Q: Which surface of the target, a bacterial type II toxin-antitoxin system HicB family antitoxin, does this 94-residue minibinder cover? Here are the sequences.

Target: MRYKYTAKYTKIPSGYMGQIIEWQEVITEGKSLRECRFLLEDALNEMILAYQQQGKTIPLNDEDIIETLSIEVA

Starting binder: MKEAIKKLKEELKKKFPELSEEEIDSLIYLAEKYIPEELIKDLEEGEVTGEIVFKKDGSISLRIYTENNIYVYKVPGSKKYEEDKIVHISLNLR

Backbone model:
Amino acid sequence: MRYKYTAKYTKIPSGYMGQIIEWQEVITEGKSLRECRFLLEDALNEMILAYQQQGKTIPLNDEDIIETLSIEVA
Amino acid sequence: MKEAIKKLKEELKKKFPELSEEEIDSLIYLAEKYIPEELIKDLEEGEVTGEIVFKKDGSISLRIYTENNIYVYKVPGSKKYEEDKIVHISLNLR
């Protein structure tokens, strides 16, 4: 089964912070965006395994469509 | 919330001398900015269990288990290891 999650990256003094929007308890830091992305994916895997070990149901993304709109207001 | 974060830092230093100051600072930064009030309350009301995982790639994970939730905070580390190491932890801020 494929799990679909949305990552958010924020610039911080030590590099980047990464967080899963749908699962905000998964948070990571990286010195570069590439490292932050890698560690965030790894942290997400850790969380999934922890849920399975506790017998918890993995939260499913409910088919949301996320879109960025840009408008100019006079 | 600043006092709870200070106590958490002291507990990490006390219980985990193998963590460098840089690694502790990274974990505390994430906690200070992103720790939810629910977790702070749980830490203040009683003992909370968890794990510190030292990964072979050098990254460090702080896993916290509460009655209702699991938290994973992951930061880069300064050392690489021959194998993953898991250290079980108990934290409280009383």
């Amino acid at each position: 089964m494929r799990y679909k999650y949305t990552a958010k990256y924020t610039k911080i003094p030590s590099g980047y912070m990464g967080q899963i929007i749908e699962w905000q308890e998964v948070i990571t830091e990286g010195k570069s965006l590439r490292e932050c992305r890698f560690l965030l994916e790894d942290a997400l895997n850790e969380m999934i395994l922890a849920y399975q070990q506790q017998g918890k149901t993995i939260p499913l993304n409910d088919e949301d469509i996320i879109e960025t709109l840009s408008i100019e207001v006079a | 919330m600043k006092e709870a974060i200070k106590k958490l830092k002291e507990e990490l230093k006390k219980k985990f001398p193998e963590l460098s100051e840089e690694e502790i600072d990274s974990l505390i930064y994430l906690a200070e900015k992103y720790i939810p009030e629910e977790l702070i309350k749980d830490l203040e009301e009683g003992e909370v269990t968890g794990e510190i995982v030292f990964k072979k790639d050098g990254s460090i994970s702080l896993r916290i288990y509460t009655e209702n939730n699991i938290y994973v905070y992951k930061v880069p580390g300064s050392k690489k290891y021959e194998e993953d190491k898991i250290v079980h932890i108990s934290l409280n801020l009383r």

A: It covers an exposed strand edge, around target residues Glu25 to Glu29, and the neighbouring helix, which carries acidic Asp42 and Glu46 among nonpolar side chains. The binder's third strand pairs with that edge, and its second helix lies across the target's sheet. Every structure and binding outcome here is computed, and none is measured. Each variant is compared with the template, the best design so far.

Q: What does I35G do, in the loop after the binder's second helix?

A: Predicted affinity increases. Ile35 has no lasting target contact, and glycine only grazes target Ile27, but its neighbours gain. Binder Tyr34 adds contact with target Ile12 and a backbone hydrogen bond to Gln19, while binder Pro36 reaches target Gln24. Glycine's flexibility may let the loop settle closer. This variant becomes the template.

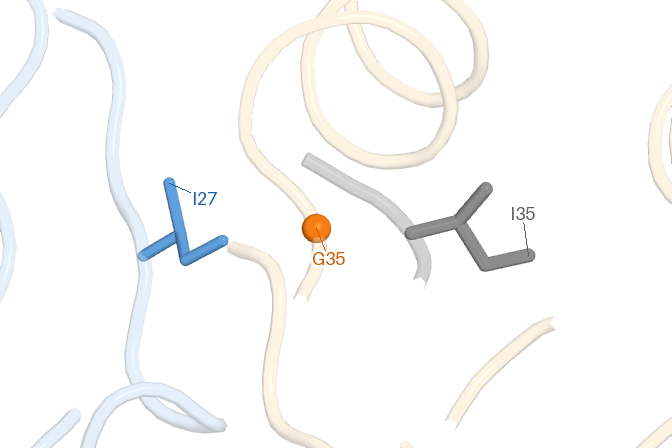
I35G near target Ile27, with the old side chain gray, the new one orange and target residues blue. Each close-up shows one of several predicted models, with close polar atoms joined by dashes; the description keeps to bonds found in a majority of the models.

Q: And Y34M, next door?

A: The model makes this variant less likely to bind. Tyrosine lies against target Ile12, Met17 and Ile27. Methionine keeps Met17 and reaches Glu29, but loses both isoleucines and the bond to Gln19. A broad ring probably covers this nonpolar patch better than a flexible chain, so Tyr34 stays.

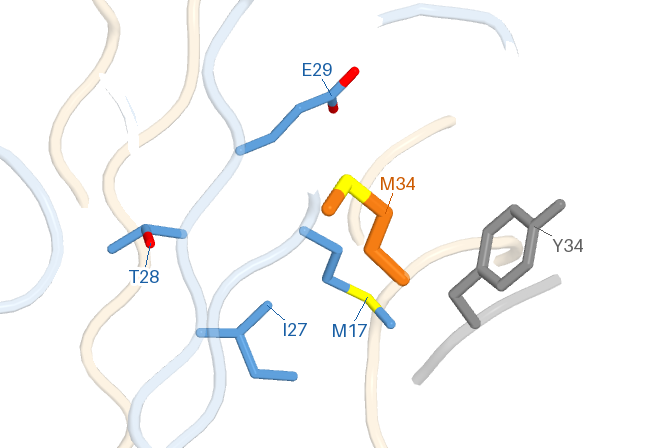
Y34M, with the old binder laid onto the new pose, beside target Met17, Ile27, Thr28 and Glu29.

Q: What about N68H, in the loop before the third strand?

A: Predicted affinity is about the same. Asparagine and histidine each just brush target Lys56, so neither seems to contribute much. The template keeps Asn68.

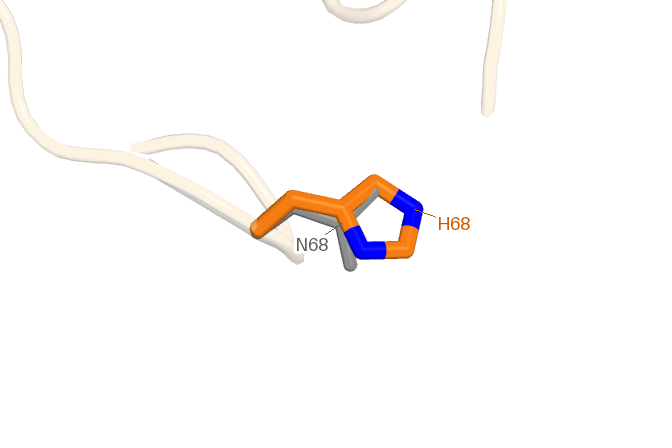
N68H, with no target residue close enough to be drawn.

Q: How does S26R fare, in the second helix?

A: By the model, it is about as likely to bind. Serine hydrogen-bonds to target Glu29, whereas arginine rests against it and forms a salt bridge. The charge pair may gain little once the costs of shedding water and ordering a long side chain are paid. Ser26 remains.

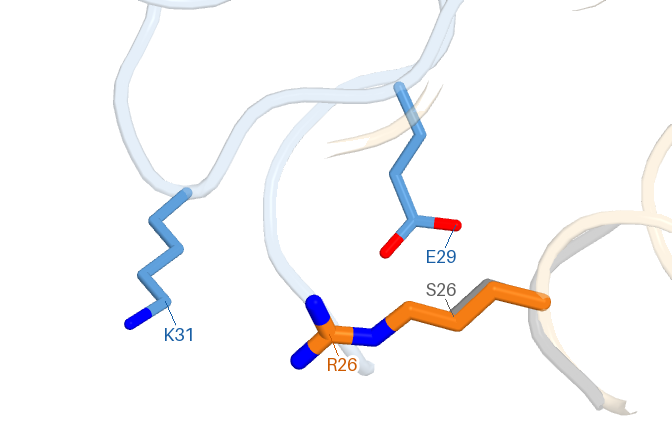
S26R beside target Glu29 and Lys31.

Q: What happens with Y73F, on the third strand?

A: This variant is more likely to bind, by the model. Both rings touch target Ile27, and removing the hydroxyl may suit that nonpolar neighbour. Elsewhere, binder Pro36 gains contact with target Glu25, and binder Pro76 with target Lys31, suggesting a snugger fit. Phe73 joins Gly35 in the template.

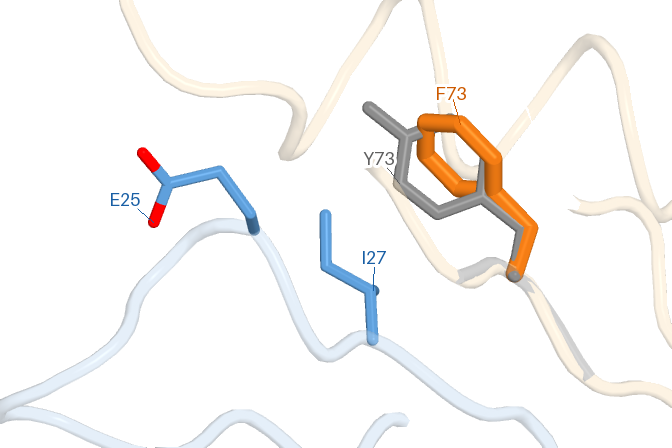
Y73F beside target Glu25 and Ile27.

Q: And Y29F+Y34P+K55F?

A: Predicted affinity decreases, and the template stands. Binder position 29 still touches target Ile12, but Pro34 loses all of tyrosine's contacts. In the first strand, Phe55 trades lysine's salt bridge with target Asp42 for contact with Glu46. Losing Tyr34 is a plausible cause, given Y34M, though these swaps cannot be separated.

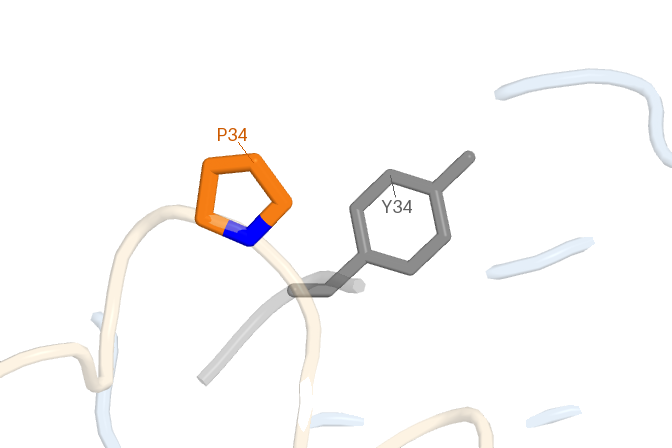
Y34P, with the old binder laid onto the new pose and no target residue close enough to be drawn.

Q: What comes of L30K+V72H+P76L?

A: It is far less likely to bind, by the model, and is set aside. No reliable bound arrangement emerges, so only the old contacts can be read. Binder Leu30 covers target Ile27 to Glu29, Val72 pairs with the strand edge while facing target Ala43 and Met47, and Pro76 nestles between the target's strand and helix. Charge or extra bulk could disrupt any of these close fits.

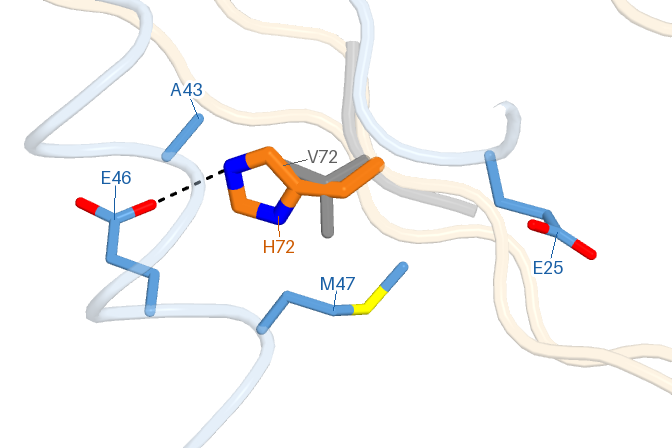
V72H with target Glu25, Ala43, Glu46 and Met47.

Q: How about the loop swap P36F?

A: Predicted affinity falls. Phenylalanine touches target Gln24 and Glu25, as proline does, but binder Tyr34 loses its bond to target Gln19. Binder Tyr29 and Ser59 also lose target Ile12 and Leu39, respectively. Proline's rigidity may help position the loop, and it stays.

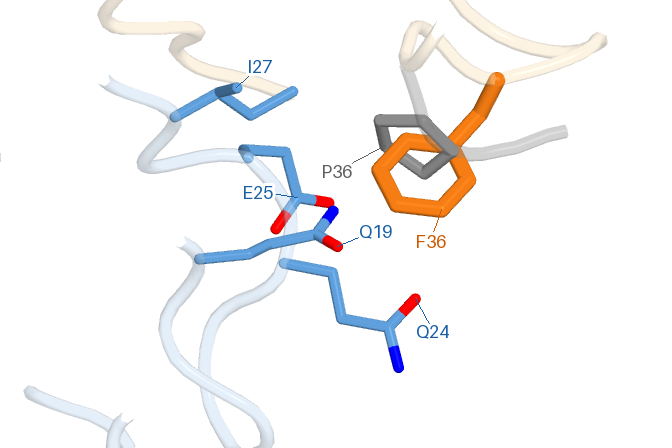
P36F beside target Gln19, Gln24, Glu25 and Ile27.

Q: What does D57S+S61I+K74H do?

A: Predicted affinity decreases sharply, so none is kept. Binder His74 preserves the backbone pairing with target Ile27 and Glu29, but loses lysine's salt bridges to Asp42 and Glu46. Binder Ile61 touches target Glu46 without serine's hydrogen bond, and Ser57 removes a negative charge near target Asp42. Depriving the acidic helix of polar partners probably outweighs that relief, though no swap is isolated.

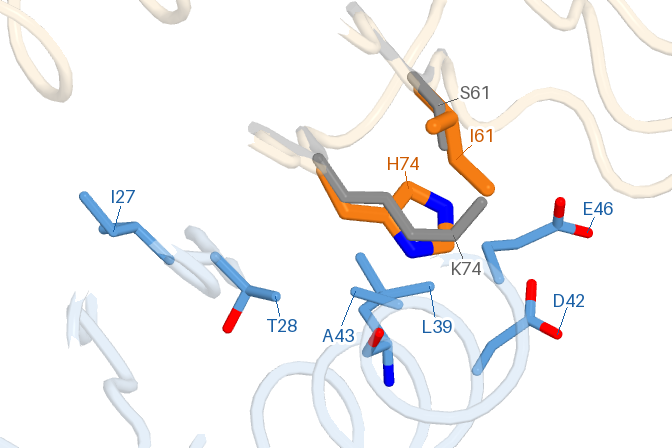
K74H+S61I with target Ile27, Thr28, Leu39, Asp42, Ala43 and Glu46.

Q: And L30T+E38D+K55R?

A: This one is less likely to bind, by the model. Binder Asp38 no longer puts a like charge near target Glu25, and Arg55 bridges both target Asp42 and Glu46, which looks helpful. However, Thr30 covers less of the target strand than leucine. It hydrogen-bonds to target Glu29, while binder Ser26 loses that bond. The reduced coverage may be the larger effect. The template is unchanged.

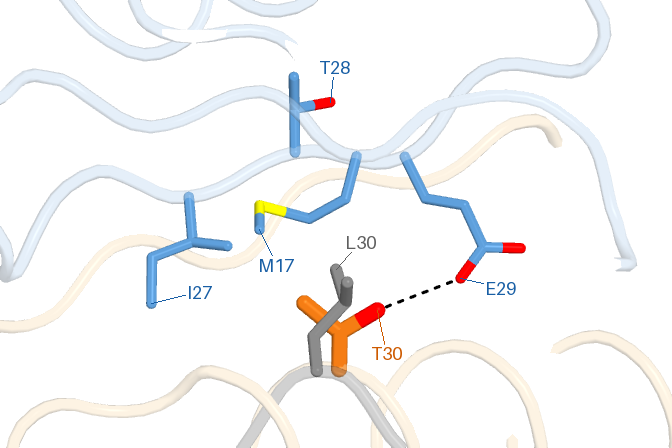
L30T beside target Met17, Ile27, Thr28 and Glu29.

Q: What about L27F+A31P+D57E?

A: Predicted affinity rises, and all three swaps enter the template. Positions 27 and 31, in the binder's second helix, have no lasting target contact before or after. Glu57, like aspartate, sits near the like charge of target Asp42. Some contacts even disappear, including binder Lys55's salt bridge to Asp42. The contacts don't explain the gain, and no single swap can be credited.

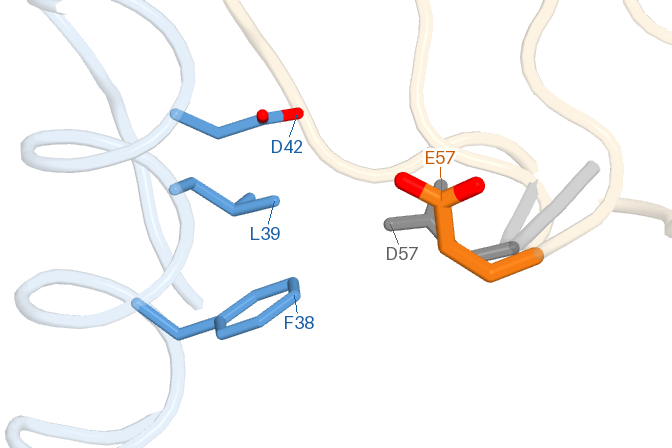
D57E near target Phe38, Leu39 and Asp42.

Q: How does I52V+E57D+V75I compare?

A: Predicted affinity holds steady, and the template stays. Binder position 52 is off the interface, position 57 remains acidic near target Asp42, and either side chain at 75 only skims target Glu29 and Leu39. These conservative swaps leave the contact chemistry much as it is.

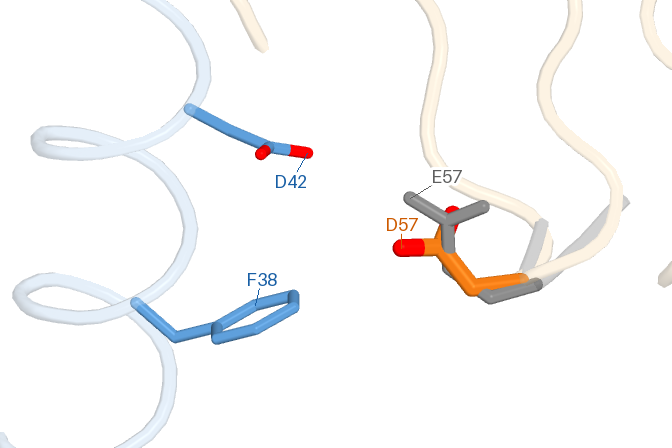
E57D near target Phe38 and Asp42.

Q: And V75I alone?

A: The model finds it about as likely to bind. Isoleucine adds a faint touch of target Thr28 to valine's marginal contacts, apparently too little to matter. Val75 is retained.

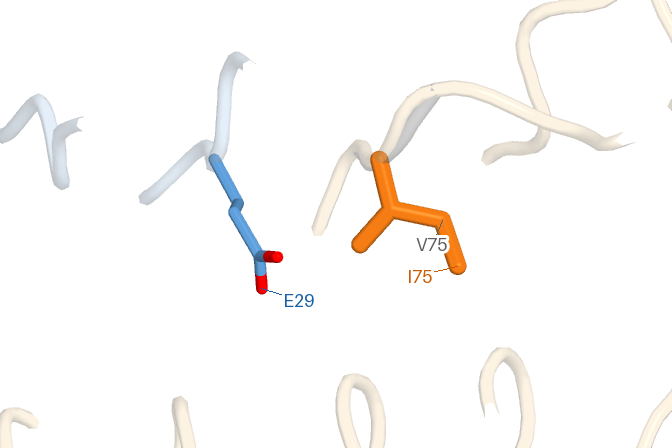
V75I beside target Glu29.

Q: What happens with A4P+I52V+E57D?

A: There is no real change in predicted affinity, and nothing carries forward. Binder positions 4, in the first helix, and 52 stay clear of the target, while Asp57 keeps a negative charge near target Asp42. With aspartate tolerated again, the longer Glu57 seems unlikely to explain the earlier gain alone.

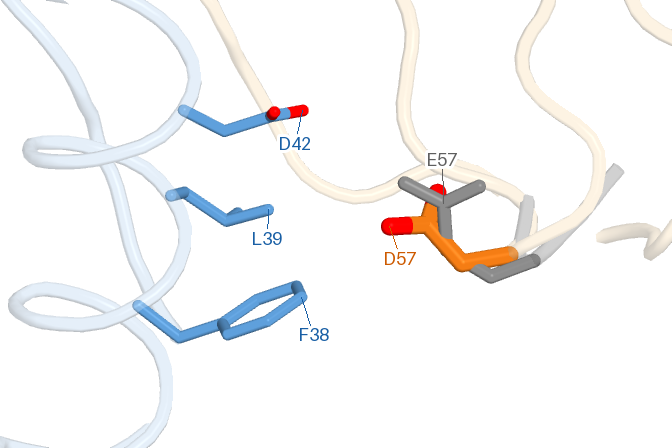
E57D near target Phe38, Leu39 and Asp42.

Q: What does H88K do, on the fourth strand?

A: It leaves predicted affinity about level. Neither side chain engages the target. Binder Lys55 regains its salt bridge to target Asp42, and binder Ser59 its contact with target Leu39, suggesting that these contacts count for little. His88 stays.

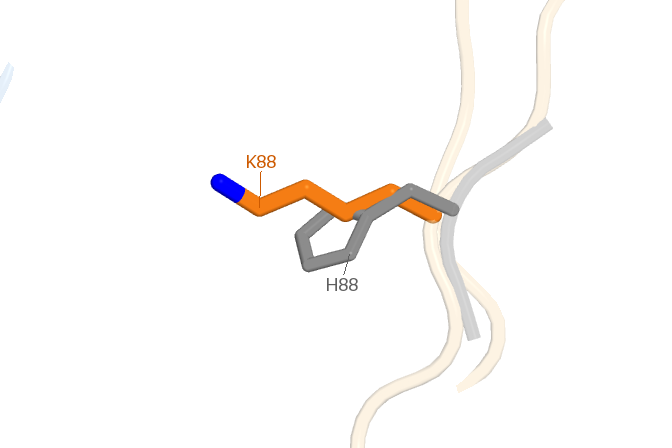
H88K, with no target residue close enough to be drawn.

Q: And Y34N+N69Y+Y71H?

A: By the model, this variant is much less likely to bind, and it is dropped. Its placement is too uncertain to assign new contacts. In the template, binder Tyr34 covers the target's nonpolar patch, Tyr71 leans on target Glu25, and Asn69 grazes target Glu25 and Lys56. Small, polar asparagine probably cannot replace the ring at 34, but the other swaps may share the blame.

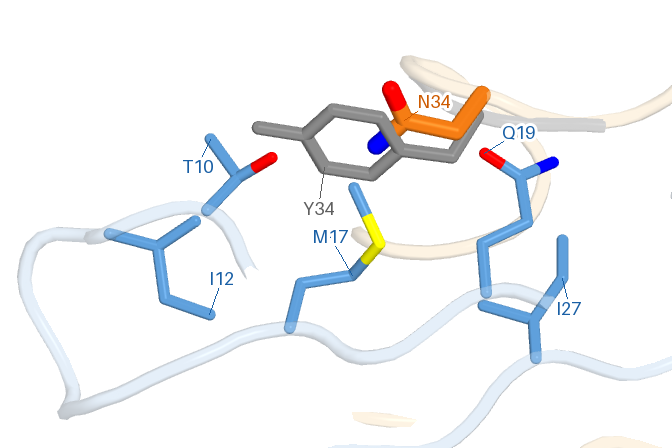
Y34N with target Thr10, Ile12, Met17, Gln19 and Ile27.

Q: How about E32D, in the second helix?

A: Predicted affinity is essentially unchanged. Neither acid holds a target contact. Binder Tyr29 and Ser59 recover target Ile12 and Leu39, respectively, without evident benefit, so Glu32 remains.

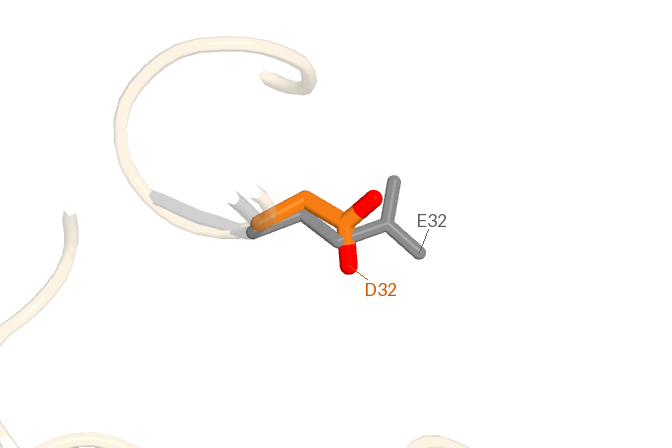
E32D, with no target residue close enough to be drawn.

Q: What comes of S26H+Y65T+V75W?

A: Predicted affinity drops steeply. Binder His26 keeps the hydrogen bond to target Glu29, and Thr65, in the second strand, loses only a light touch of target Ala50. Trp75 presses on target Glu29, while binder Pro76 loses that contact, Pro36 loses target Glu25, and Tyr34 loses its bond to target Gln19. Tryptophan may be too bulky where valine and isoleucine fit, though it is not tested alone. The template stands.

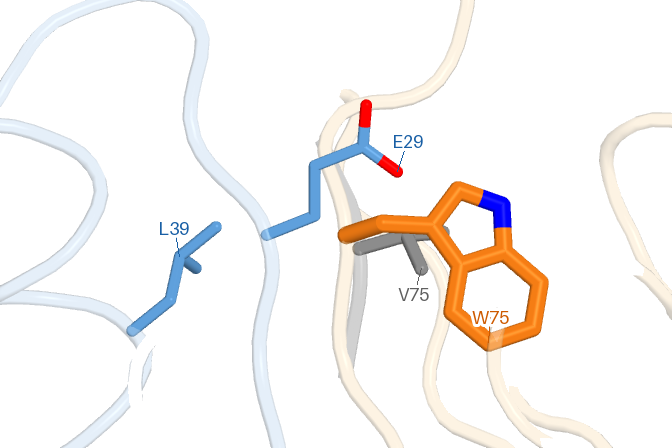
V75W beside target Glu29 and Leu39.

Q: Which design is best overall?

A: The one carrying L27F+A31P+I35G+D57E+Y73F. Its modelled interface is confident, and by the model it is far more likely to bind than the start.

Final binder: MKEAIKKLKEELKKKFPELSEEEIDSFIYLPEKYGPEELIKDLEEGEVTGEIVFKKEGSISLRIYTENNIYVFKVPGSKKYEEDKIVHISLNLR

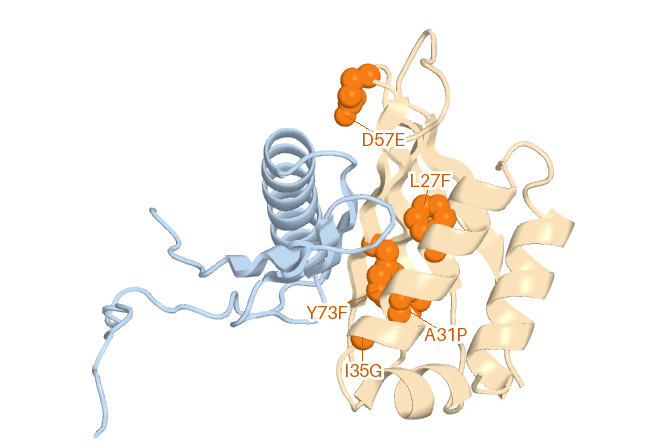
The final complex, with the target pale blue, the binder pale orange and side chains that differ from the start as orange spheres.

Q: What does this target want from a binder?

A: The predictions favor a strand whose backbone pairs with target Glu25, Ile27 and Glu29 through binder Val72 and Lys74. Nonpolar binder Ile70 and Val72 meet the target's helix around Met47, with compact Pro76 near target Leu39. Binder Lys74 and Arg63 supply positive charge, and Ser61 a hydrogen bond, to the acidic patch at target Asp42 and Glu46.

On the target's sheet, they favor nonpolar cover around Ile27 from binder Leu30, Phe73 and the ring of Tyr34, followed by flexible Gly35 and rigid Pro36. Binder position 26 accepts serine or arginine as a partner for target Glu29.

They disfavor replacing Tyr34 or putting phenylalanine at 36. On evidence from combined swaps only, they also disfavor polar residues at 30 or 72, losing the charge at 74, and great bulk at 75.